User: The target is an SRPBCC family protein from Actinomycetes.

Target sequence: MMGVMTVTATGAATPELAWRRSYYLQRWTAWAPHLTGVDADTPTLAAGTRGRVEILRIATARFRILRVNPQARTWTWRVRVGPLNLLLDHGLDELPTGTRAWVRIRGPWLILALYRPLMWWALRRLVSATNLGTTLGTDKT

Starting minibinder: DDDDDDDDESDSERKRKLKKFIKKFAKAMQRLAKRFLENDDDGDSPEARAAMEEMLEIREAILDAL

Computed backbone of the complex, before any changes:
Amino acid sequence: MMGVMTVTATGAATPELAWRRSYYLQRWTAWAPHLTGVDADTPTLAAGTRGRVEILRIATARFRILRVNPQARTWTWRVRVGPLNLLLDHGLDELPTGTRAWVRIRGPWLILALYRPLMWWALRRLVSATNLGTTLGTDKT
Amino acid sequence: DDDDDDDDESDSERKRKLKKFIKKFAKAMQRLAKRFLENDDDGDSPEARAAMEEMLEIREAILDAL
């Protein structure tokens, strides 16, 4: 039942821009279309930060940031939502043309399968050179 | 208190709770995808549209298996 899934996406944003979108937690709703709210102990990505994210306005997930390496542009968090406990490792790699974002997710395979296209969409928005606006995907900013 | 992480909760009960959550999550994702597909002038790439359609297909497959 448990599995591991890796999702990647590339885009024209610089690694610095994509990292800033990850680093400021209130910006998560701008690129992750399934996140409709964020409430956390700190405004920035730091090891030990705890908080909640609202998912699609139907569920609240509790999270804890486990590790943050700004130099490598990687971070890890654990998310609990209902009966689910997910472990997610994120990273950004510099490319000649922009940035590759990746996430490795451990969790129940049915949830991973559902989440895969949505996470890909979120990562595409994370590395997009276009300014981002609302929670749902648009090219307006 | 309904904390049933204890070993007395059967695997069947835990599996049932997970299936219920998956159905709720899949329905919410369907609503997101339908709003995207109904909004034709948002300028999304064909790749983004294909991802939304894939999400709907995966949802149907998972719900049929449950």

Reply: All structures and binding effects here are computed predictions, and none is a measurement.

User: In the first round, does D6Y gain or lose affinity compared with the starting design?

Reply: Neither; predicted affinity is conserved. The starting design has no reliable placement on the target, and Tyr6, in the binder's acidic N-terminal loop, finds no lasting contact.

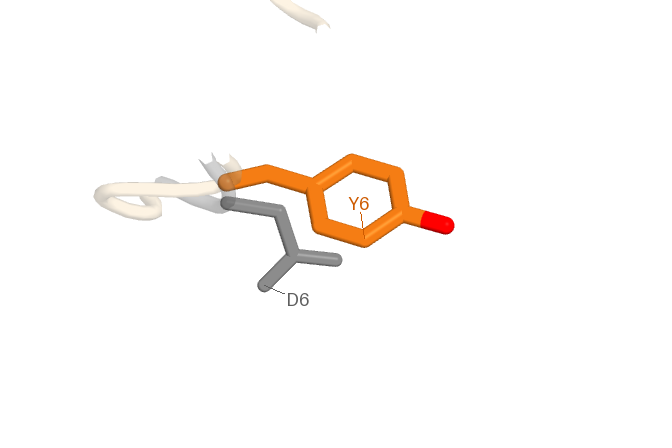
D6Y, with the old binder laid onto the new pose, the old side chain gray, the new one orange, and no target residue (blue in these close-ups) near enough to draw. In every panel, a dashed line is a polar contact in that particular model; the text goes by what most predictions agree on, which may be fewer bonds.

User: Is R31A worth pursuing?

Reply: Not for binding, which is predicted to be unchanged. Removing this positive charge from the binder's first helix leaves the pose uncertain.

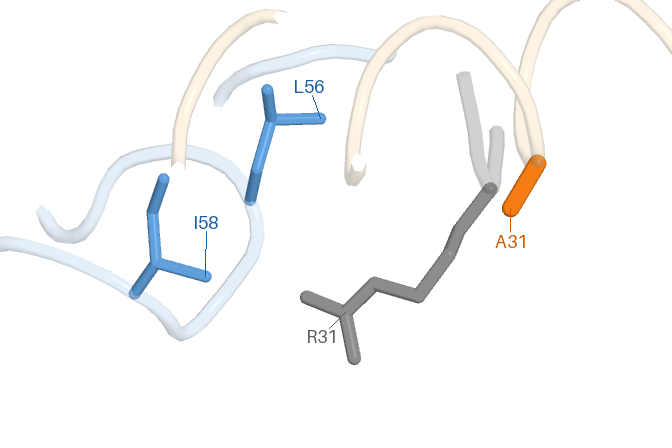
R31A, with target Leu56 and Ile58.

User: What is the expected affinity change for A48N?

Reply: None to speak of. Asn48, in the binder's second helix, only grazes target Trp120. The starting sequence remains the working design.

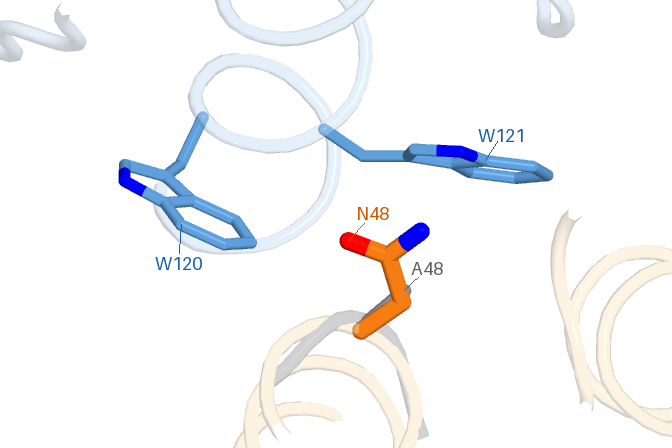
A48N, with target Trp120 and Trp121.

User: What is the expected binding outcome of F25Y/A26E?

Reply: Probably diminished binding. Both substitutions make the first helix more polar, but with no dependable pose before or after, contacts cannot explain the loss or assign it to either.

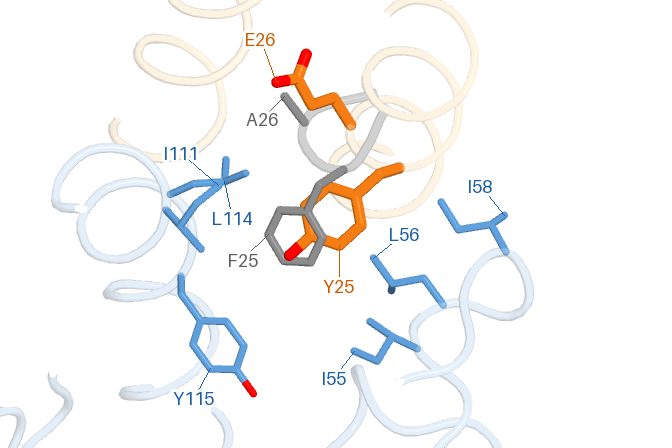
F25Y/A26E, with target residues including Ile111, Leu114 and Tyr115.

User: Does L32F gain or lose affinity against the working design?

Reply: It gains predicted affinity. A defined pose now emerges, with Phe32 in the first helix resting against target Pro33, Leu56 and Leu118. The broader aromatic ring plausibly covers this nonpolar patch better than leucine. L32F enters the working design.

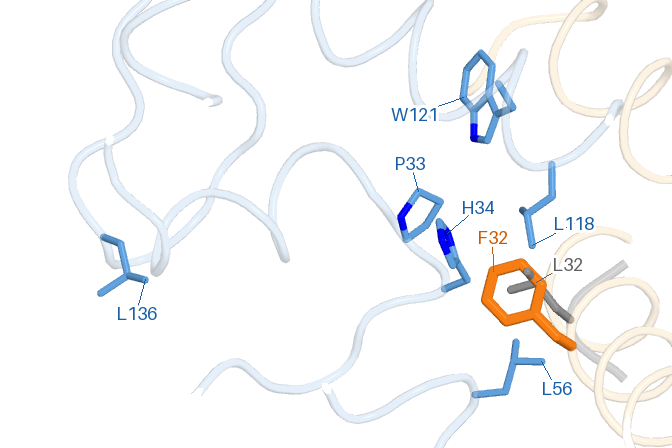
L32F, with target residues including Pro33, Leu56 and Leu118.

User: Is A48V worth pursuing?

Reply: Not for binding; the prediction hardly moves. Binder Ala48 lies against target Trp121, and valine also reaches Trp120. Meanwhile, binder Ala51 loses target Pro117, which may offset the added packing. Alanine stays.

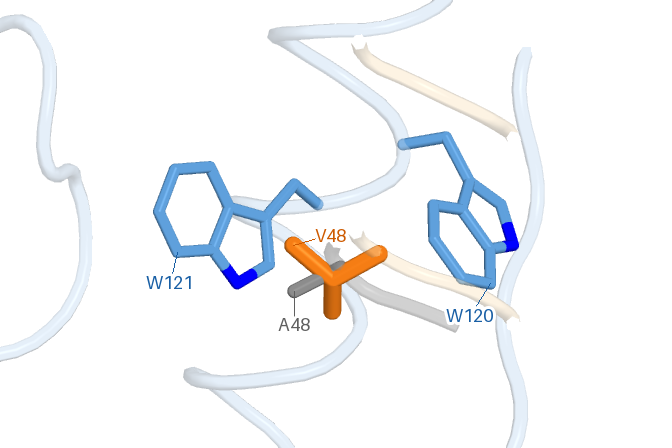
A48V, with target Trp120 and Trp121.

User: What affinity change is expected for E47D?

Reply: An increase. Glu47, in the binder's second helix, packs against target Trp120 and forms a salt bridge with target Arg124. Aspartate keeps both interactions and also packs against that arginine. Binder Ala51 gains target Trp121, although binder Phe21 loses target Gly82. The shorter acid may let the helix sit closer while preserving the charge pair. E47D is kept.

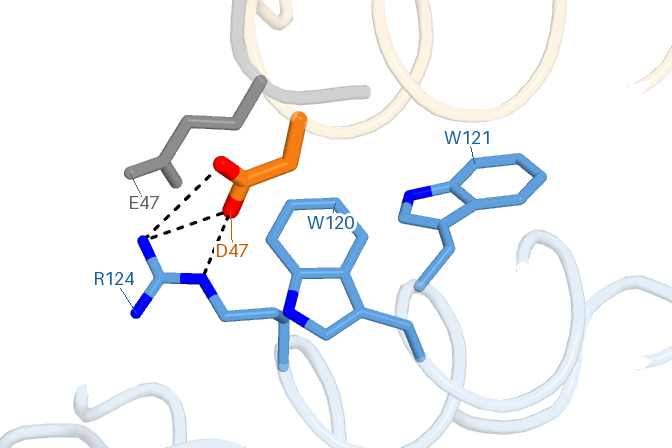
E47D, with target Trp120, Trp121 and Arg124.

User: What is the expected outcome of I22L/A48I?

Reply: Probably weaker binding. Leu22, in the first helix, keeps isoleucine's contacts with target Leu110 and Ile111, and binder Ile48 still meets target Trp121. Binder Met52 gains target Leu118, but binder Asp47 stops packing against target Arg124, and binder Ala51 loses target Pro117 and Trp121. Extra bulk at 48 could displace the second helix, though this round cannot separate the substitutions.

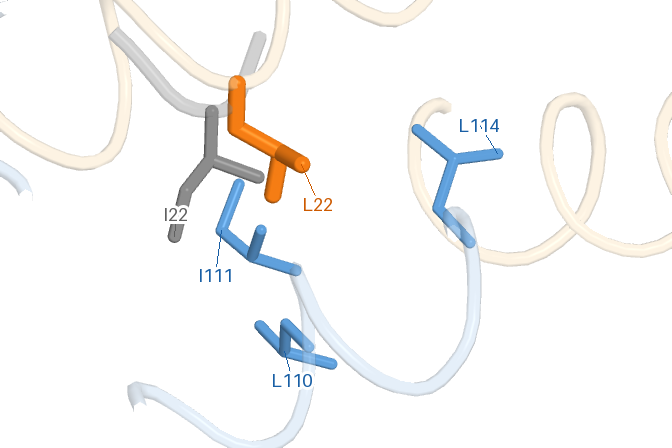
The I22L substitution, with target Leu110, Ile111 and Leu114.

User: Does D47Y/A51Y gain or lose affinity?

Reply: It loses a great deal of predicted affinity, and no trustworthy pose remains. Tyrosine at 47 gives up the charge that pairs with target Arg124. At 51, a large ring replaces a methyl group nestled against target Pro117, Trp120 and Trp121. Either could be responsible.

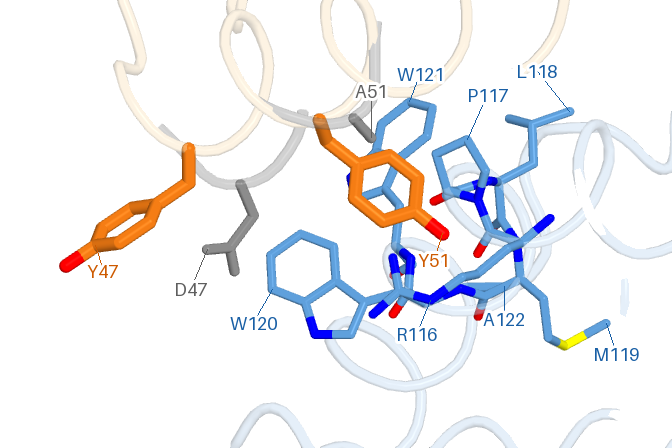
D47Y/A51Y laid onto the earlier design's pose, with target residues including Pro117, Trp120 and Trp121.

User: Is A51Y alone worth pursuing?

Reply: No, it is predicted to bind far worse. The pose becomes uncertain even with binder Asp47 retained, so A51Y is sufficient for a large loss. There is probably too little room for a ring between the binder's helix and the target's proline and tryptophans.

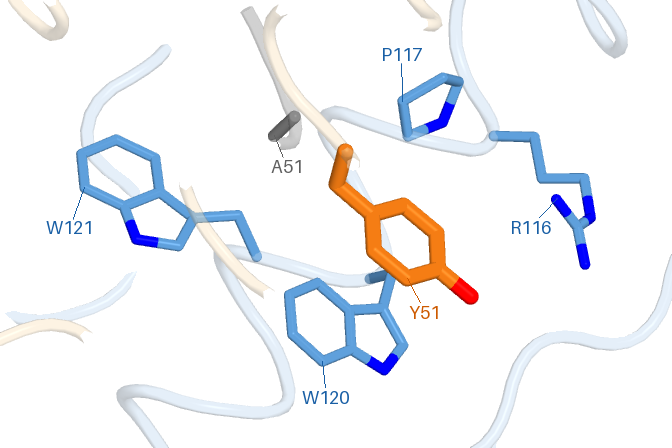
A51Y, with target Arg116, Pro117, Trp120 and Trp121.

User: What is the expected affinity change for A48E?

Reply: A large decrease. Alanine's contact with target Trp121 gives way to a complex that cannot be placed reliably. A long, charged side chain may be costly to bury against that ring, whereas compact, uncharged valine is tolerated.

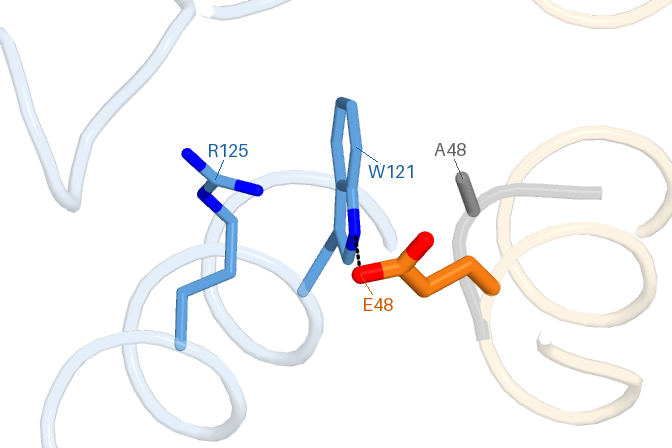
A48E, with target Trp121 and Arg125.

User: What binding outcome is expected for M29R?

Reply: Probably much weaker binding. Met29, in the binder's first helix, lies against target Leu114 and Leu118, and with arginine the pose is no longer well defined. The likely cause is that these leucines suit a flexible hydrophobic chain but offer no partner for a charge.

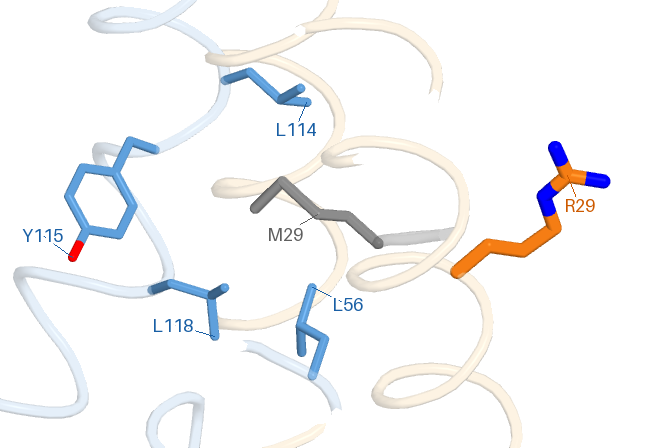
M29R laid onto the earlier design's pose, with target Leu56, Leu114, Tyr115 and Leu118.

User: Does I58T gain or lose affinity?

Reply: Neither, according to the prediction. The binder's Ile58, in the second helix, touches target Ala113, Leu114 and Pro117, while threonine keeps only Leu114. The lost packing apparently matters little. The working design retains isoleucine.

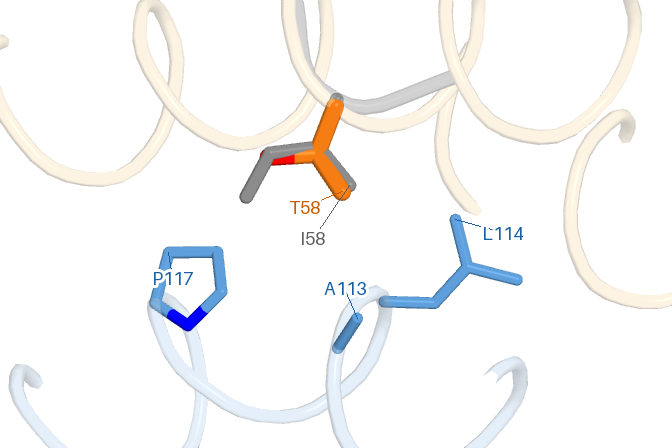
I58T, with target Ala113, Leu114 and Pro117.

User: Is R59S worth pursuing?

Reply: Yes, it is predicted to bind better. Arg59, in the binder's second helix, has no persistent target contact, and serine merely brushes target Leu114. Binder Phe25 also loses target Leu56, so the contacts do not explain the gain. R59S is carried forward.

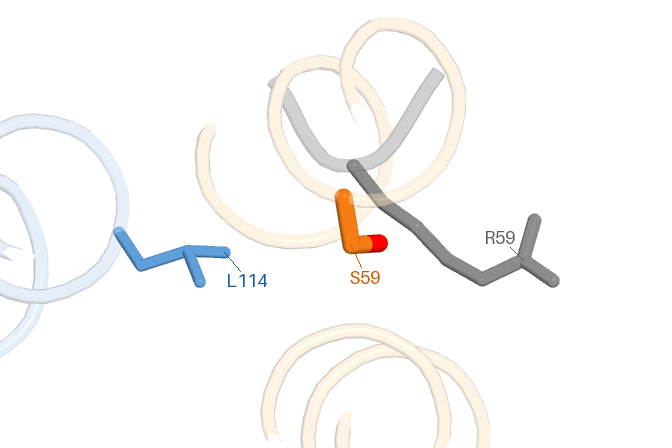
R59S, with target Leu114.

User: What affinity change is expected for I22T/I62V?

Reply: An increase. Binder Thr22 keeps the contacts with target Leu110 and Ile111. Val62, in the second helix, keeps target Leu114 but gives up Leu110. Both side chains are smaller yet still beta-branched, which might ease the fit around these target residues. Neither can be credited alone, and both join the working design.

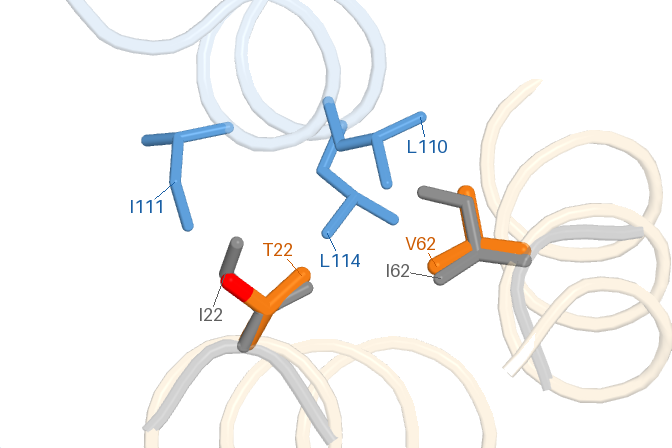
I22T/I62V, with target Leu110, Ile111 and Leu114.

User: What is the expected binding outcome of A51R?

Reply: Probably greatly diminished binding. Arginine keeps alanine's contact with target Pro117 but trades Trp121 for Trp120, and binder Asp47 stops packing against target Arg124. Binder Lys24 gains packing and a backbone hydrogen bond with the target's Ile58, and binder Phe32 reaches target Trp121, but these do not compensate. As with tyrosine, the side chain seems too large for this spot. Ala51 stays.

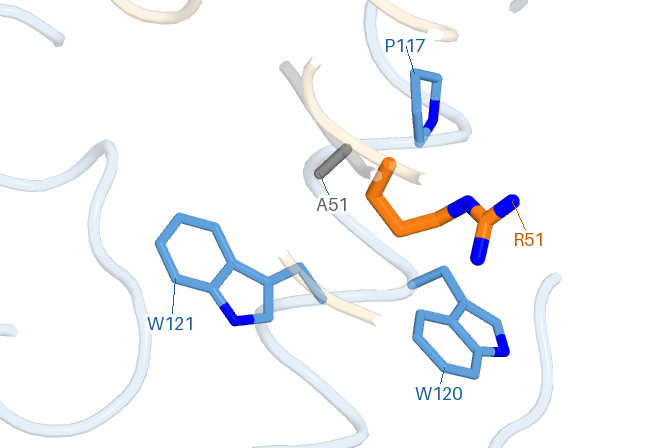
A51R, with target Pro117, Trp120 and Trp121.

User: Which design is best overall?

Reply: The one carrying I22T/L32F/E47D/R59S/I62V. It has a confidently modelled interface and is predicted to bind far better than the start.

Final sequence: DDDDDDDDESDSERKRKLKKFTKKFAKAMQRFAKRFLENDDDGDSPDARAAMEEMLEISEAVLDAL

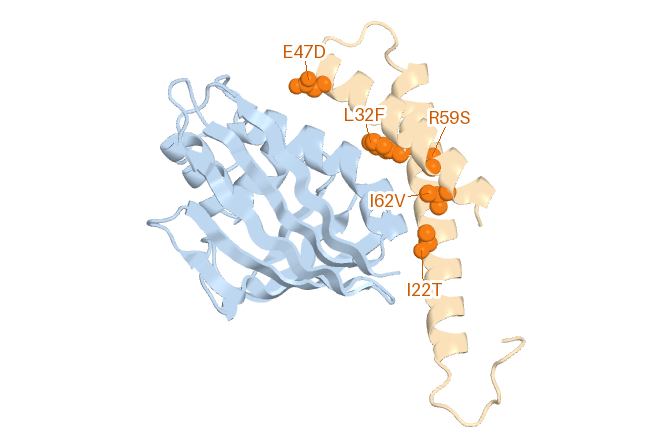
The whole final complex, with the target pale blue, the binder pale orange and the side chains that differ from the start as orange spheres.

User: What does this target want from a binder?

Reply: The predictions favor two helices covering a mostly hydrophobic surface centred on the target's helical stretch from Leu110 to Arg124.

On the binder's first helix, they favor an aromatic ring at 32, which ends up against target Leu56, and methionine at 29, against target Leu56 and Leu118. Binder Phe25 and Ala26 meet target Leu114, with Phe25 also on Tyr115, and Thr22 meets target Leu110 and Ile111. Binder Leu18 and Phe21 extend the nonpolar contact around target Leu84, though neither is varied here.

On the second helix, they favor a short acid at 47 to pair with target Arg124, alanine at 51 against target Pro117 and Trp121, and a small, uncharged residue at 48. Binder Met52, Glu54 and Met55 add packing along the same target helix. Around target Leu114, modest side chains suffice: binder position 58 tolerates threonine, serine is preferred to arginine at 59, and valine at 62 is favored together with Thr22.

The predictions argue most strongly against bulk at binder position 51, arginine at 29 and glutamate at 48. They also disfavor the pairs F25Y/A26E and I22L/A48I.